# Mutating a nanobody against a nucleotidyl transferase domain

A methionine, the very first residue of the target chain, lies in the site this nanobody covers, offering both a flexible hydrophobic side chain and a polar backbone. The target is a polymerase nucleotidyl transferase domain-containing protein from Planctomycetota, and the sequence may be just one domain of it.

Target sequence: MALVCRDAIRAKYPTARIVLYGSYARGQAGPESDLDLLVLLDEDVTPEKKRIIRDMLYDIGLAEDFVISVIIRSVEKWNSPISQAMLLYRIIQQEGIQVA

Starting nanobody (VHH): QVQLQESGGGLVQAGGSLRLSCAVSGSISDKYVMDWYRQAPGKQRELVASLASSGITGYADSVKGRFTITRDNAKNTVYLQMNSLKPEDTAVYYCHAVVSRRGGPREYDYYWGQGTQVTVSS

Co-folded model of the target and the binder:
């Protein structure tokens, strides 16, 4: 599923990097687990870009009967000291799978 | 209960081909997502290919154009055709299924195969 999501996003944002995390990345997903994705863009993340990506993933989730949870960041802000102090950054460092 | 059984791994020369099979046994709906992962020694597990229940496929960039994932519903088996194999493809390959439980939302079961070794010699 994560590769399908990546391809949809990259049709509009060709350099986007997608990271799978959470219970799916740990191989421990359960009945109520979301598919957790981090999307990193090489450009500023605007409200419109967030909406476009969220709409793409919502449509895929409906078609495949999945709940997809997405966090969208620019690469620049992701590498900032503020982001590095966040729980999500630590989760990605411990268990993130690059959807390359 | 559902079980996944991988087969088709082995030793092959660079440039060769293998077809991995993931046979799905037990009581299963027609709707399931199949992913192939691989893990080489000392490396993180990586996602190689996905087959959505709709039939949409996705591939890691490192294998795109060389690997093909397909499903045979009559045999309840998913295949990974691996062509133009490289030494870098050497890994244990795992199939992973996400199966809809009775078609309800957020009602999924998750299954892993035991893995099959693929070794590509130069």
């Amino acid at each position: 599923m994560a590769l399908v999501c990546r391809d949809a996003i990259r049709a509009k944002y060709p350099t986007a990097r997608i990271v799978l995390y959470g219970s799916y990345a740990r191989g421990q997903a359960g009945p109520e687990s979301d598919l957790d994705l981090l999307v990193l863009l090489d450009e500023d993340v605007t409200p419109e870009k967030k909406r476009i990506i969220r709409d793409m993933l919502y449509d895929i989730g409906l078609a495949e009967d999945f709940v997809i949870s997405v966090i969208i960041r620019s690469v620049e802000k992701w590498n900032s000291p503020i982001s590095q102090a966040m729980l999500l950054y630590r989760i990605i460092q411990q268990e993130g799978i690059q959807v390359a | 209960q559902v079980q996944l059984q991988e087969s088709g791994g082995g030793l092959v020369q660079a440039g060769g081909s293998l077809r991995l099979s993931c046979a799905v046994s037990g009581s299963i709906s027609d709707k399931y997502v199949m992913d192939w992962y691989r893990q080489a020694p000392g490396k993180q597990r990586e996602l190689v290919a996905s087959l959505a229940s709709s039939g949409i496929t996705g591939y890691a960039d490192s294998v795109k154009g060389r690997f093909t994932i397909t499903r045979d519903n009559a045999k309840n088996t998913v295949y990974l055709q691996m062509n133009s194999l490289k030494p870098e493809d050497t890994a244990v390959y795992y199939c992973h299924a996400v199966v809809s439980r009775r078609g309800g939302p957020r009602e999924y079961d998750y299954y892993w195969g035991q893995g099959t070794q693929v070794t590509v010699s130069s």

All structures and binding changes here are computed predictions, not measurements. Residues are numbered sequentially along each chain, without an antibody numbering scheme.

At the start, the binder's CDR1 meets target Met1 and Phe66, and CDR2 meets target Glu64 and the first helix. CDR3 runs past target Tyr24, Gly30, Asp65 and Phe66, while framework Asp61 forms salt bridges with target Arg6 and Arg10. Each candidate mutates the incumbent, the best binder so far, and is compared with it.

## Tyr110 to Gln

What happens to binding if we go with Tyr110 to Gln? It is predicted to improve.

This CDR3 tyrosine hydrogen-bonds to target Tyr24 and the Gly30 backbone, and rests against Tyr24, Ala29 and Gly30. Glutamine still touches target Tyr24, bonds to Ser23 and pairs backbone to backbone with Gly30. Binder His96 and Val98 now reach target Tyr24, and binder Tyr108 gains a backbone bond with target Glu32. A slimmer polar side chain may let the loop settle closer. This candidate becomes the incumbent.

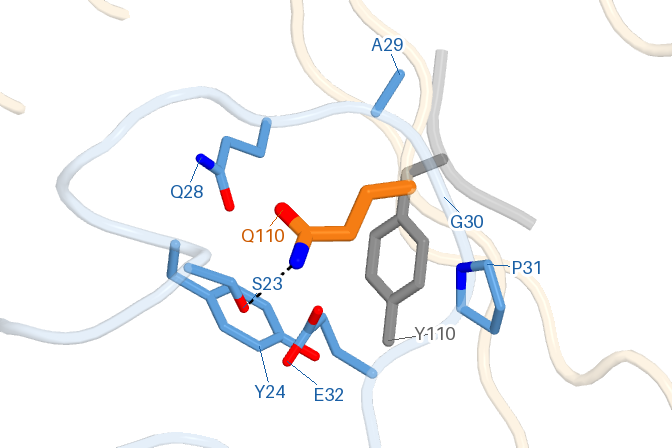
Tyr110 to Gln near target Ser23, Tyr24 and Gly30, with the old side chain gray, the new one orange and target residues blue. Here and below, any dashes link polar atoms that lie close in one sampled model; the description keeps to bonds found in a majority of the models.

## Glu107 to Pro

What does Glu107 to Pro mean for target engagement? Probably weaker engagement.

In CDR3, the glutamate only grazes target Glu32, and proline only grazes target Pro31. Binder Arg106 gains contact with target Glu32, but binder Tyr108 loses its backbone bond to that residue, and binder Gln110 lets go of target Ser23 and Gly30. Proline's rigid ring may bend the loop out of register. Glu107 stays.

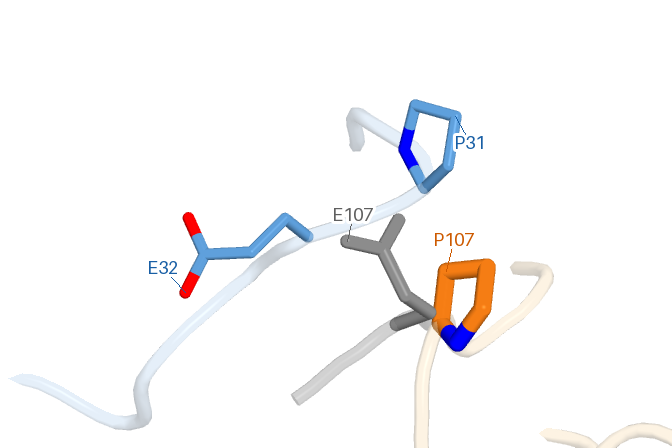
Glu107 to Pro beside target Pro31 and Glu32.

## Ala52 to Asn

Would the Ala52 to Asn candidate outcompete the incumbent? No, it is predicted to lose by a wide margin.

The CDR2 alanine sits against target Glu64. Asparagine keeps that contact and adds a hydrogen bond, and binder Arg45 finds the target's Ala25 backbone. However, binder Ser54 loses its backbone bond to target Glu64, and binder Gln110 its bond to target Gly30. The extra bulk seems to disturb an existing fit, so alanine remains.

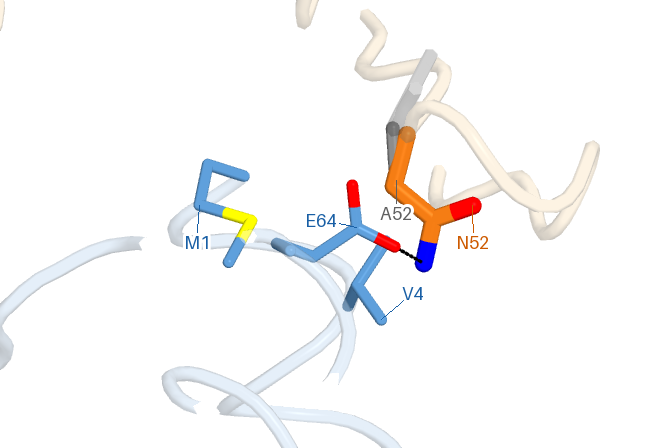
Ala52 to Asn among target Met1, Val4 and Glu64.

## Arg101 to Tyr and Asp109 to Glu

Which way do Arg101 to Tyr and Asp109 to Glu together shift affinity? Downward; it likely drops sharply.

Both CDR3 residues skim target Pro31, the aspartate also Gly30, and neither replacement holds a lasting contact. Binder Arg45 gains a bond to the target's Ala25 backbone, but binder Tyr108 and Gln110 lose theirs to target Glu32, Ser23 and Gly30. The loop may have shifted, though the blame cannot be divided between the mutations. Neither is kept.

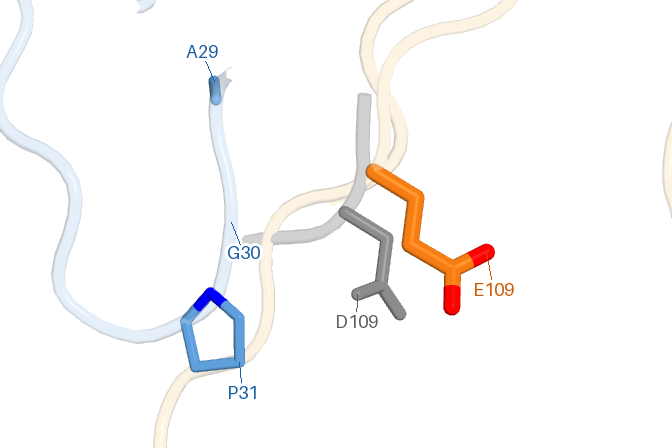
Asp109 to Glu near target Ala29, Gly30 and Pro31.

## Ser53 to Asp

How does binding respond to Ser53 to Asp? It is predicted to weaken.

This CDR2 serine hydrogen-bonds to target Glu64 through both backbone and side chain. Aspartate keeps only the backbone bond. It cannot ordinarily donate as a hydroxyl does, and it puts negative charge beside a carboxylate, which plausibly explains the loss. The incumbent stands.

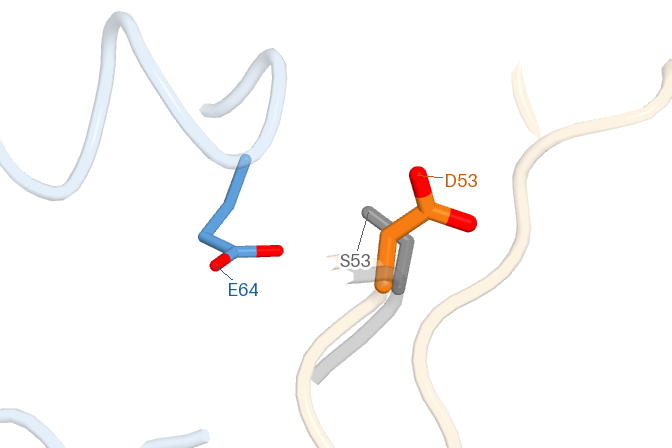
Ser53 to Asp next to target Glu64.

## Arg106 to Ser

What follows for engagement from Arg106 to Ser? It probably weakens.

The long CDR3 arginine leans on target Val67, whereas serine merely brushes target Glu32. Binder Gln110 also loses its bonds to target Ser23 and Gly30. Reach may matter here, as may positive charge near an acidic target loop. Arginine is retained.

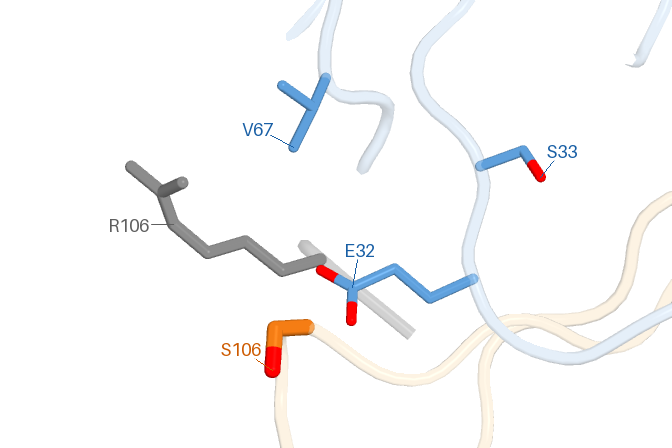
Arg106 to Ser with target Glu32, Ser33 and Val67.

## Tyr108 to Val

Would Tyr108 to Val beat the incumbent for the target? No, it would plausibly fall far behind.

This CDR3 tyrosine lies against target Ser33, Asp65 and Phe66, bonds to the backbones of the latter pair, and pairs its own backbone with target Glu32. With valine, no reliable binding arrangement emerges. A short side chain with no hydrogen-bond donor presumably cannot bridge to those target backbones. The mutation is dropped.

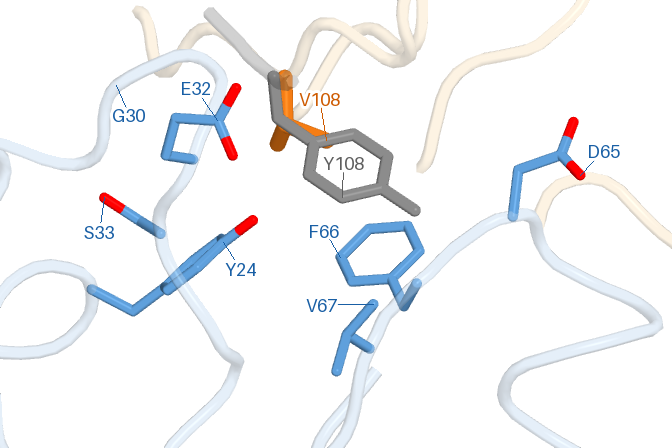
Tyr108 to Val near target Glu32, Ser33, Asp65 and Phe66.

## Ser54 to Tyr

Where does Ser54 to Tyr send affinity? Steeply down, by prediction.

Like its CDR2 neighbor, Ser54 holds target Glu64 with backbone and side chain alike. The tyrosine candidate cannot be placed on the target with confidence. Tyrosine has a hydroxyl too, but at the far end of a large ring, probably too distant to serve this close fit. Serine stays.

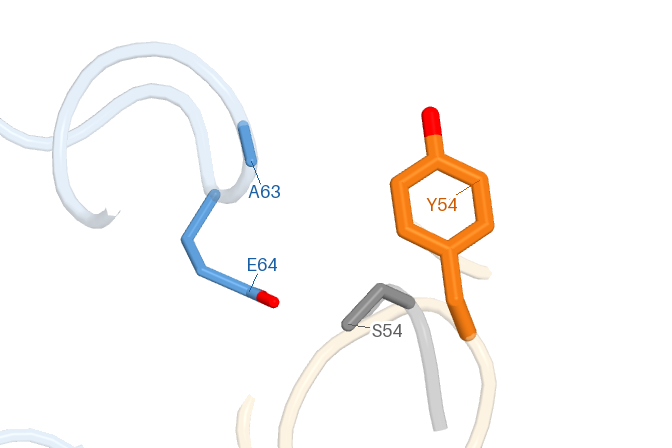
Ser54 to Tyr beside target Ala63 and Glu64.

## Ser50 to Arg and Tyr59 to Arg

What happens to binding with Ser50 to Arg plus Tyr59 to Arg? It is expected to get much weaker.

In CDR2, Ser50 bonds to the target's Met1 backbone and touches Leu3, while the Tyr59 backbone bonds to target Arg6. The double mutant yields no trustworthy complex. Crowding at target Met1 or repulsion from target Arg6 could be responsible, but neither mutation is tested alone. Both are discarded.

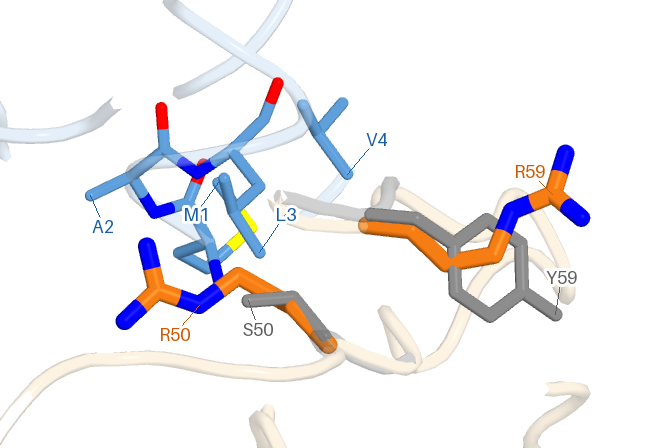
Ser50 to Arg and Tyr59 to Arg, laid onto the earlier design's pose, with target Met1, Ala2, Leu3 and Val4.

## Asp35 to Ile

What is the consequence of Asp35 to Ile for engagement? It is probably far weaker.

The CDR1 aspartate hydrogen-bonds to the backbone of target Met1. Isoleucine's hydrocarbon side chain cannot do so, and the predicted placement becomes uncertain. The start of the target chain appears to need a polar partner here, so Asp35 remains.

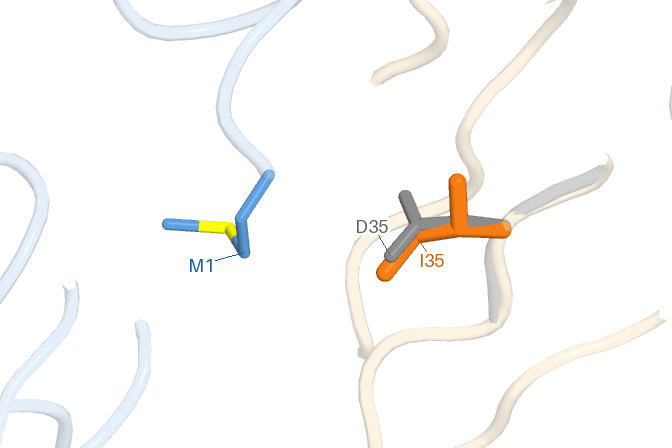
Asp35 to Ile, laid onto the earlier design's pose, by target Met1.

## Val33 to Ala

Would the Val33 to Ala candidate outcompete the incumbent? No, plausibly it would lose.

This CDR1 valine touches target Met1. Alanine touches target Met1 and Phe66, and binder Arg45 picks up target Ile97. Yet binder Tyr108 and Gln110 lose their bonds to target Glu32, Ser23 and Gly30. A smaller side chain may let the nanobody tilt at CDR3's expense. Valine is kept.

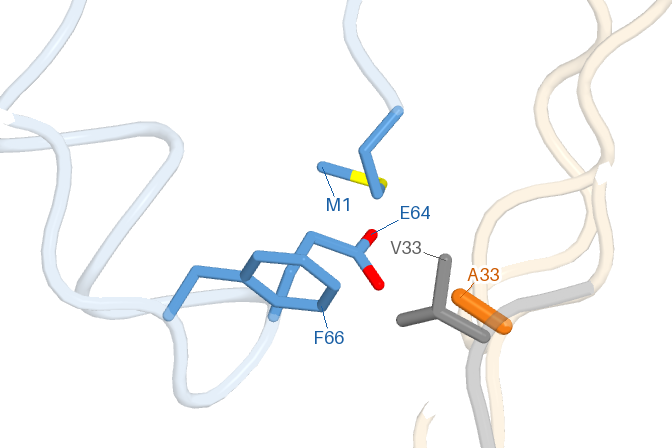
Val33 to Ala among target Met1, Glu64 and Phe66.

## Thr57 to Asn

In which direction does Thr57 to Asn move affinity? It likely falls a long way.

The CDR2 threonine has only glancing contact with target Val4 and Asp7, yet the asparagine candidate finds no convincing position on the target. The contacts do not explain so large an effect; threonine may support the local backbone shape. The incumbent holds.

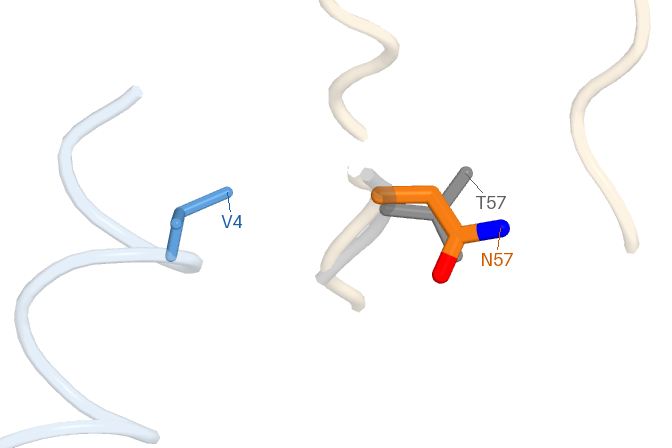
Thr57 to Asn near target Val4.

## Ala52 to Ser

What if we go with Ala52 to Ser? Predicted binding gets weaker.

Serine preserves alanine's contact with target Glu64 and adds a hydrogen bond, while binder Lys64 gains a salt bridge to target Asp7. Binder Gln110 loses its backbone bond to target Gly30. As with asparagine, an added bond brings no benefit, suggesting that even a little growth here upsets the fit. Alanine stays.

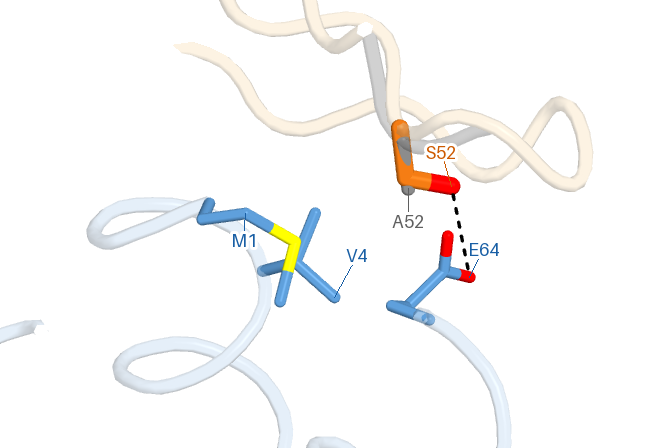
Ala52 to Ser with target Met1, Val4 and Glu64.

## Asp109 to Ser

How does engagement change with Asp109 to Ser? It probably declines.

The CDR3 aspartate lightly brushes target Gly30 and Pro31; serine makes no persistent contact. Binder His96 leaves target Tyr24, binder Tyr108 loses its bond to target Glu32, and binder Gln110 its bond to target Ser23. Aspartate may help by positioning its neighbors, and it is retained.

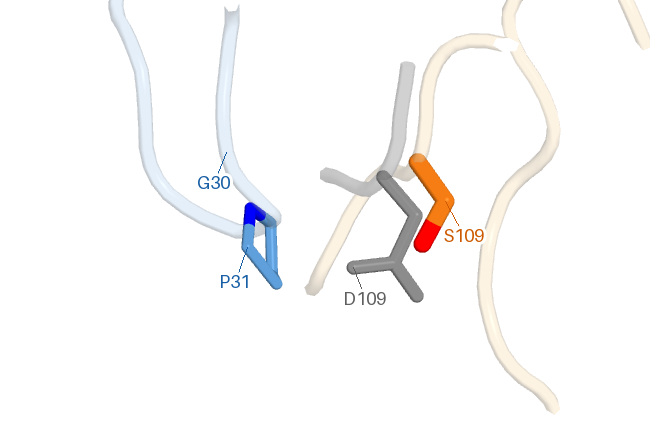
Asp109 to Ser beside target Gly30 and Pro31.

## Gly103 to Ala

Would Gly103 to Ala win against the incumbent? No, it is expected to lose.

Neither residue at this CDR3 position stays in touch with the target. Even so, binder Gln110 loses its bond to target Ser23, and binder Trp112 its bond to the target's Gly27 backbone. Glycine may permit a turn that alanine strains. The mutation is set aside.

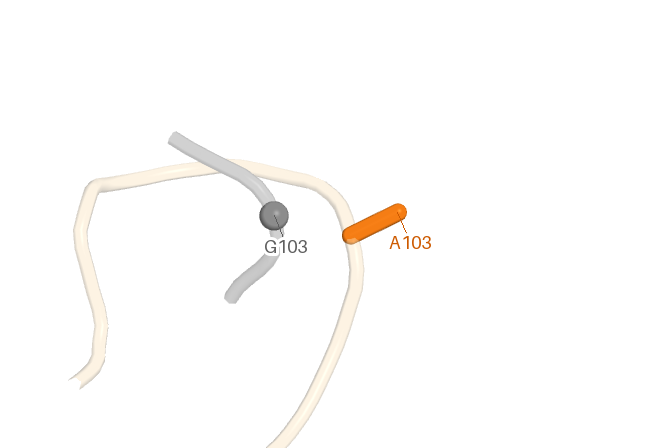
Gly103 to Ala, with no target residue close enough to be drawn.

## Gly58 to Ala and His96 to Met

Which way do Gly58 to Ala and His96 to Met shift affinity? Upward; it likely rises.

In CDR2, glycine scarcely reaches target Leu3, Val4 and Asp7, whereas alanine's methyl settles against Leu3 and Val4. In CDR3, methionine gives up histidine's contact with target Tyr24. Binder Gln110 trades target Ser23 and Tyr24 for contact with Gly27 and bonds to the Gln28 and Ala29 backbones, and binder Tyr108 loses its bond to target Glu32.

Filling a hydrophobic gap or reseating CDR3 could each help, so neither mutation can take the credit alone. Both enter the new incumbent.

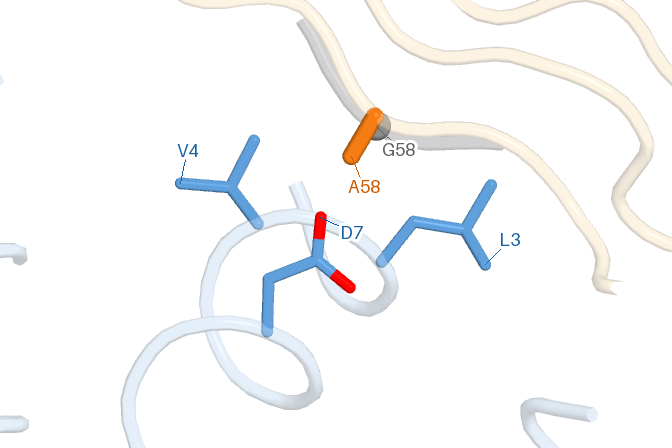
Gly58 to Ala near target Leu3, Val4 and Asp7.

## Tyr108 to Arg

What happens to binding if we choose Tyr108 to Arg? It is predicted to strengthen.

In the current incumbent, this tyrosine bonds to the target's Ser33 backbone. Arginine instead bonds to the backbones of target Glu64 and Asp65 and lies along Asp65 and Phe66. Binder Lys31 gains a salt bridge with target Asp65, and binder Pro105 meets target Phe66 and Val67. Unlike valine, arginine has length and hydrogen-bond donors, and its charge probably suits this acidic stretch. It is carried forward.

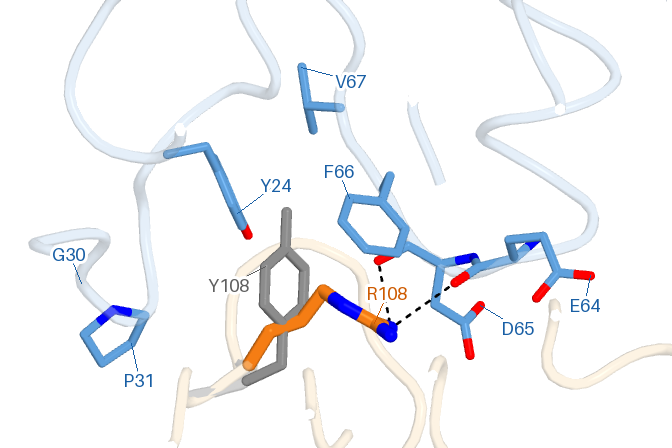
Tyr108 to Arg near target Glu64, Asp65 and Phe66.

## Ala52 to Phe

What does Ala52 to Phe do to engagement? It probably weakens it greatly.

The ring extends alanine's contact with target Glu64 to Met1 and Val4, and binder Val98 gains target Tyr24. But binder Val33 and Asp35 lose hold of target Met1, and binder Ser50 of target Leu3. The ring seems to wedge the surfaces apart. Polar and nonpolar replacements all fare worse here, pointing to limited room. Alanine remains.

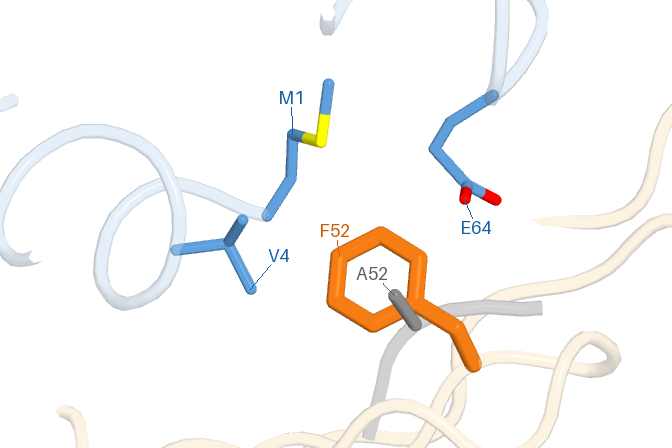
Ala52 to Phe among target Met1, Val4 and Glu64.

## The resulting design

The best design combines Gly58 to Ala, His96 to Met, Tyr108 to Arg and Tyr110 to Gln. It is predicted to bind far better than the start, with a confidently modelled interface.

Final sequence: QVQLQESGGGLVQAGGSLRLSCAVSGSISDKYVMDWYRQAPGKQRELVASLASSGITAYADSVKGRFTITRDNAKNTVYLQMNSLKPEDTAVYYCMAVVSRRGGPRERDQYWGQGTQVTVSS

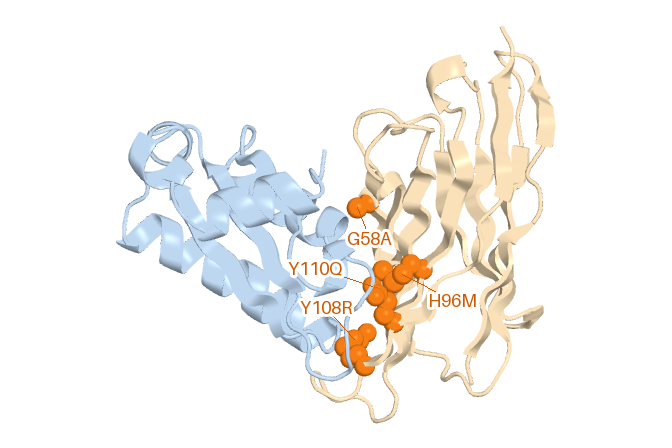
The final complex, with the target pale blue, the binder pale orange and side chains that differ from the start as orange spheres.

## What this target wants

At the target's Met1, Leu3 and Val4, the predictions favor polar partners for the backbone, binder Asp35 and Ser50, and modest hydrophobic side chains such as binder Val33. Binder Ala58 fits there too, though it is tested only alongside Met96. At target Glu64, they favor a compact CDR2 turn: Ala52 followed by the small hydrogen-bond donors Ser53 and Ser54.

Around target Asp65, Phe66 and Asp34, they favor long, positive side chains, with binder Arg108 and Arg106 joined by Lys31. Along the target's Gly27 to Gly30 loop, they prefer a slender polar Gln110. Binder Asp61 pairs with target Arg6 and Arg10 at both start and finish, but is never varied.

The predictions argue against enlarging binder position 52, putting acid at 53 or a ring at 54, making 35 hydrophobic, and shortening 106 or 108. They also favor leaving binder Thr57, Gly103, Glu107 and Asp109 alone, since even residues with little or no target contact may hold the contacting ones in place.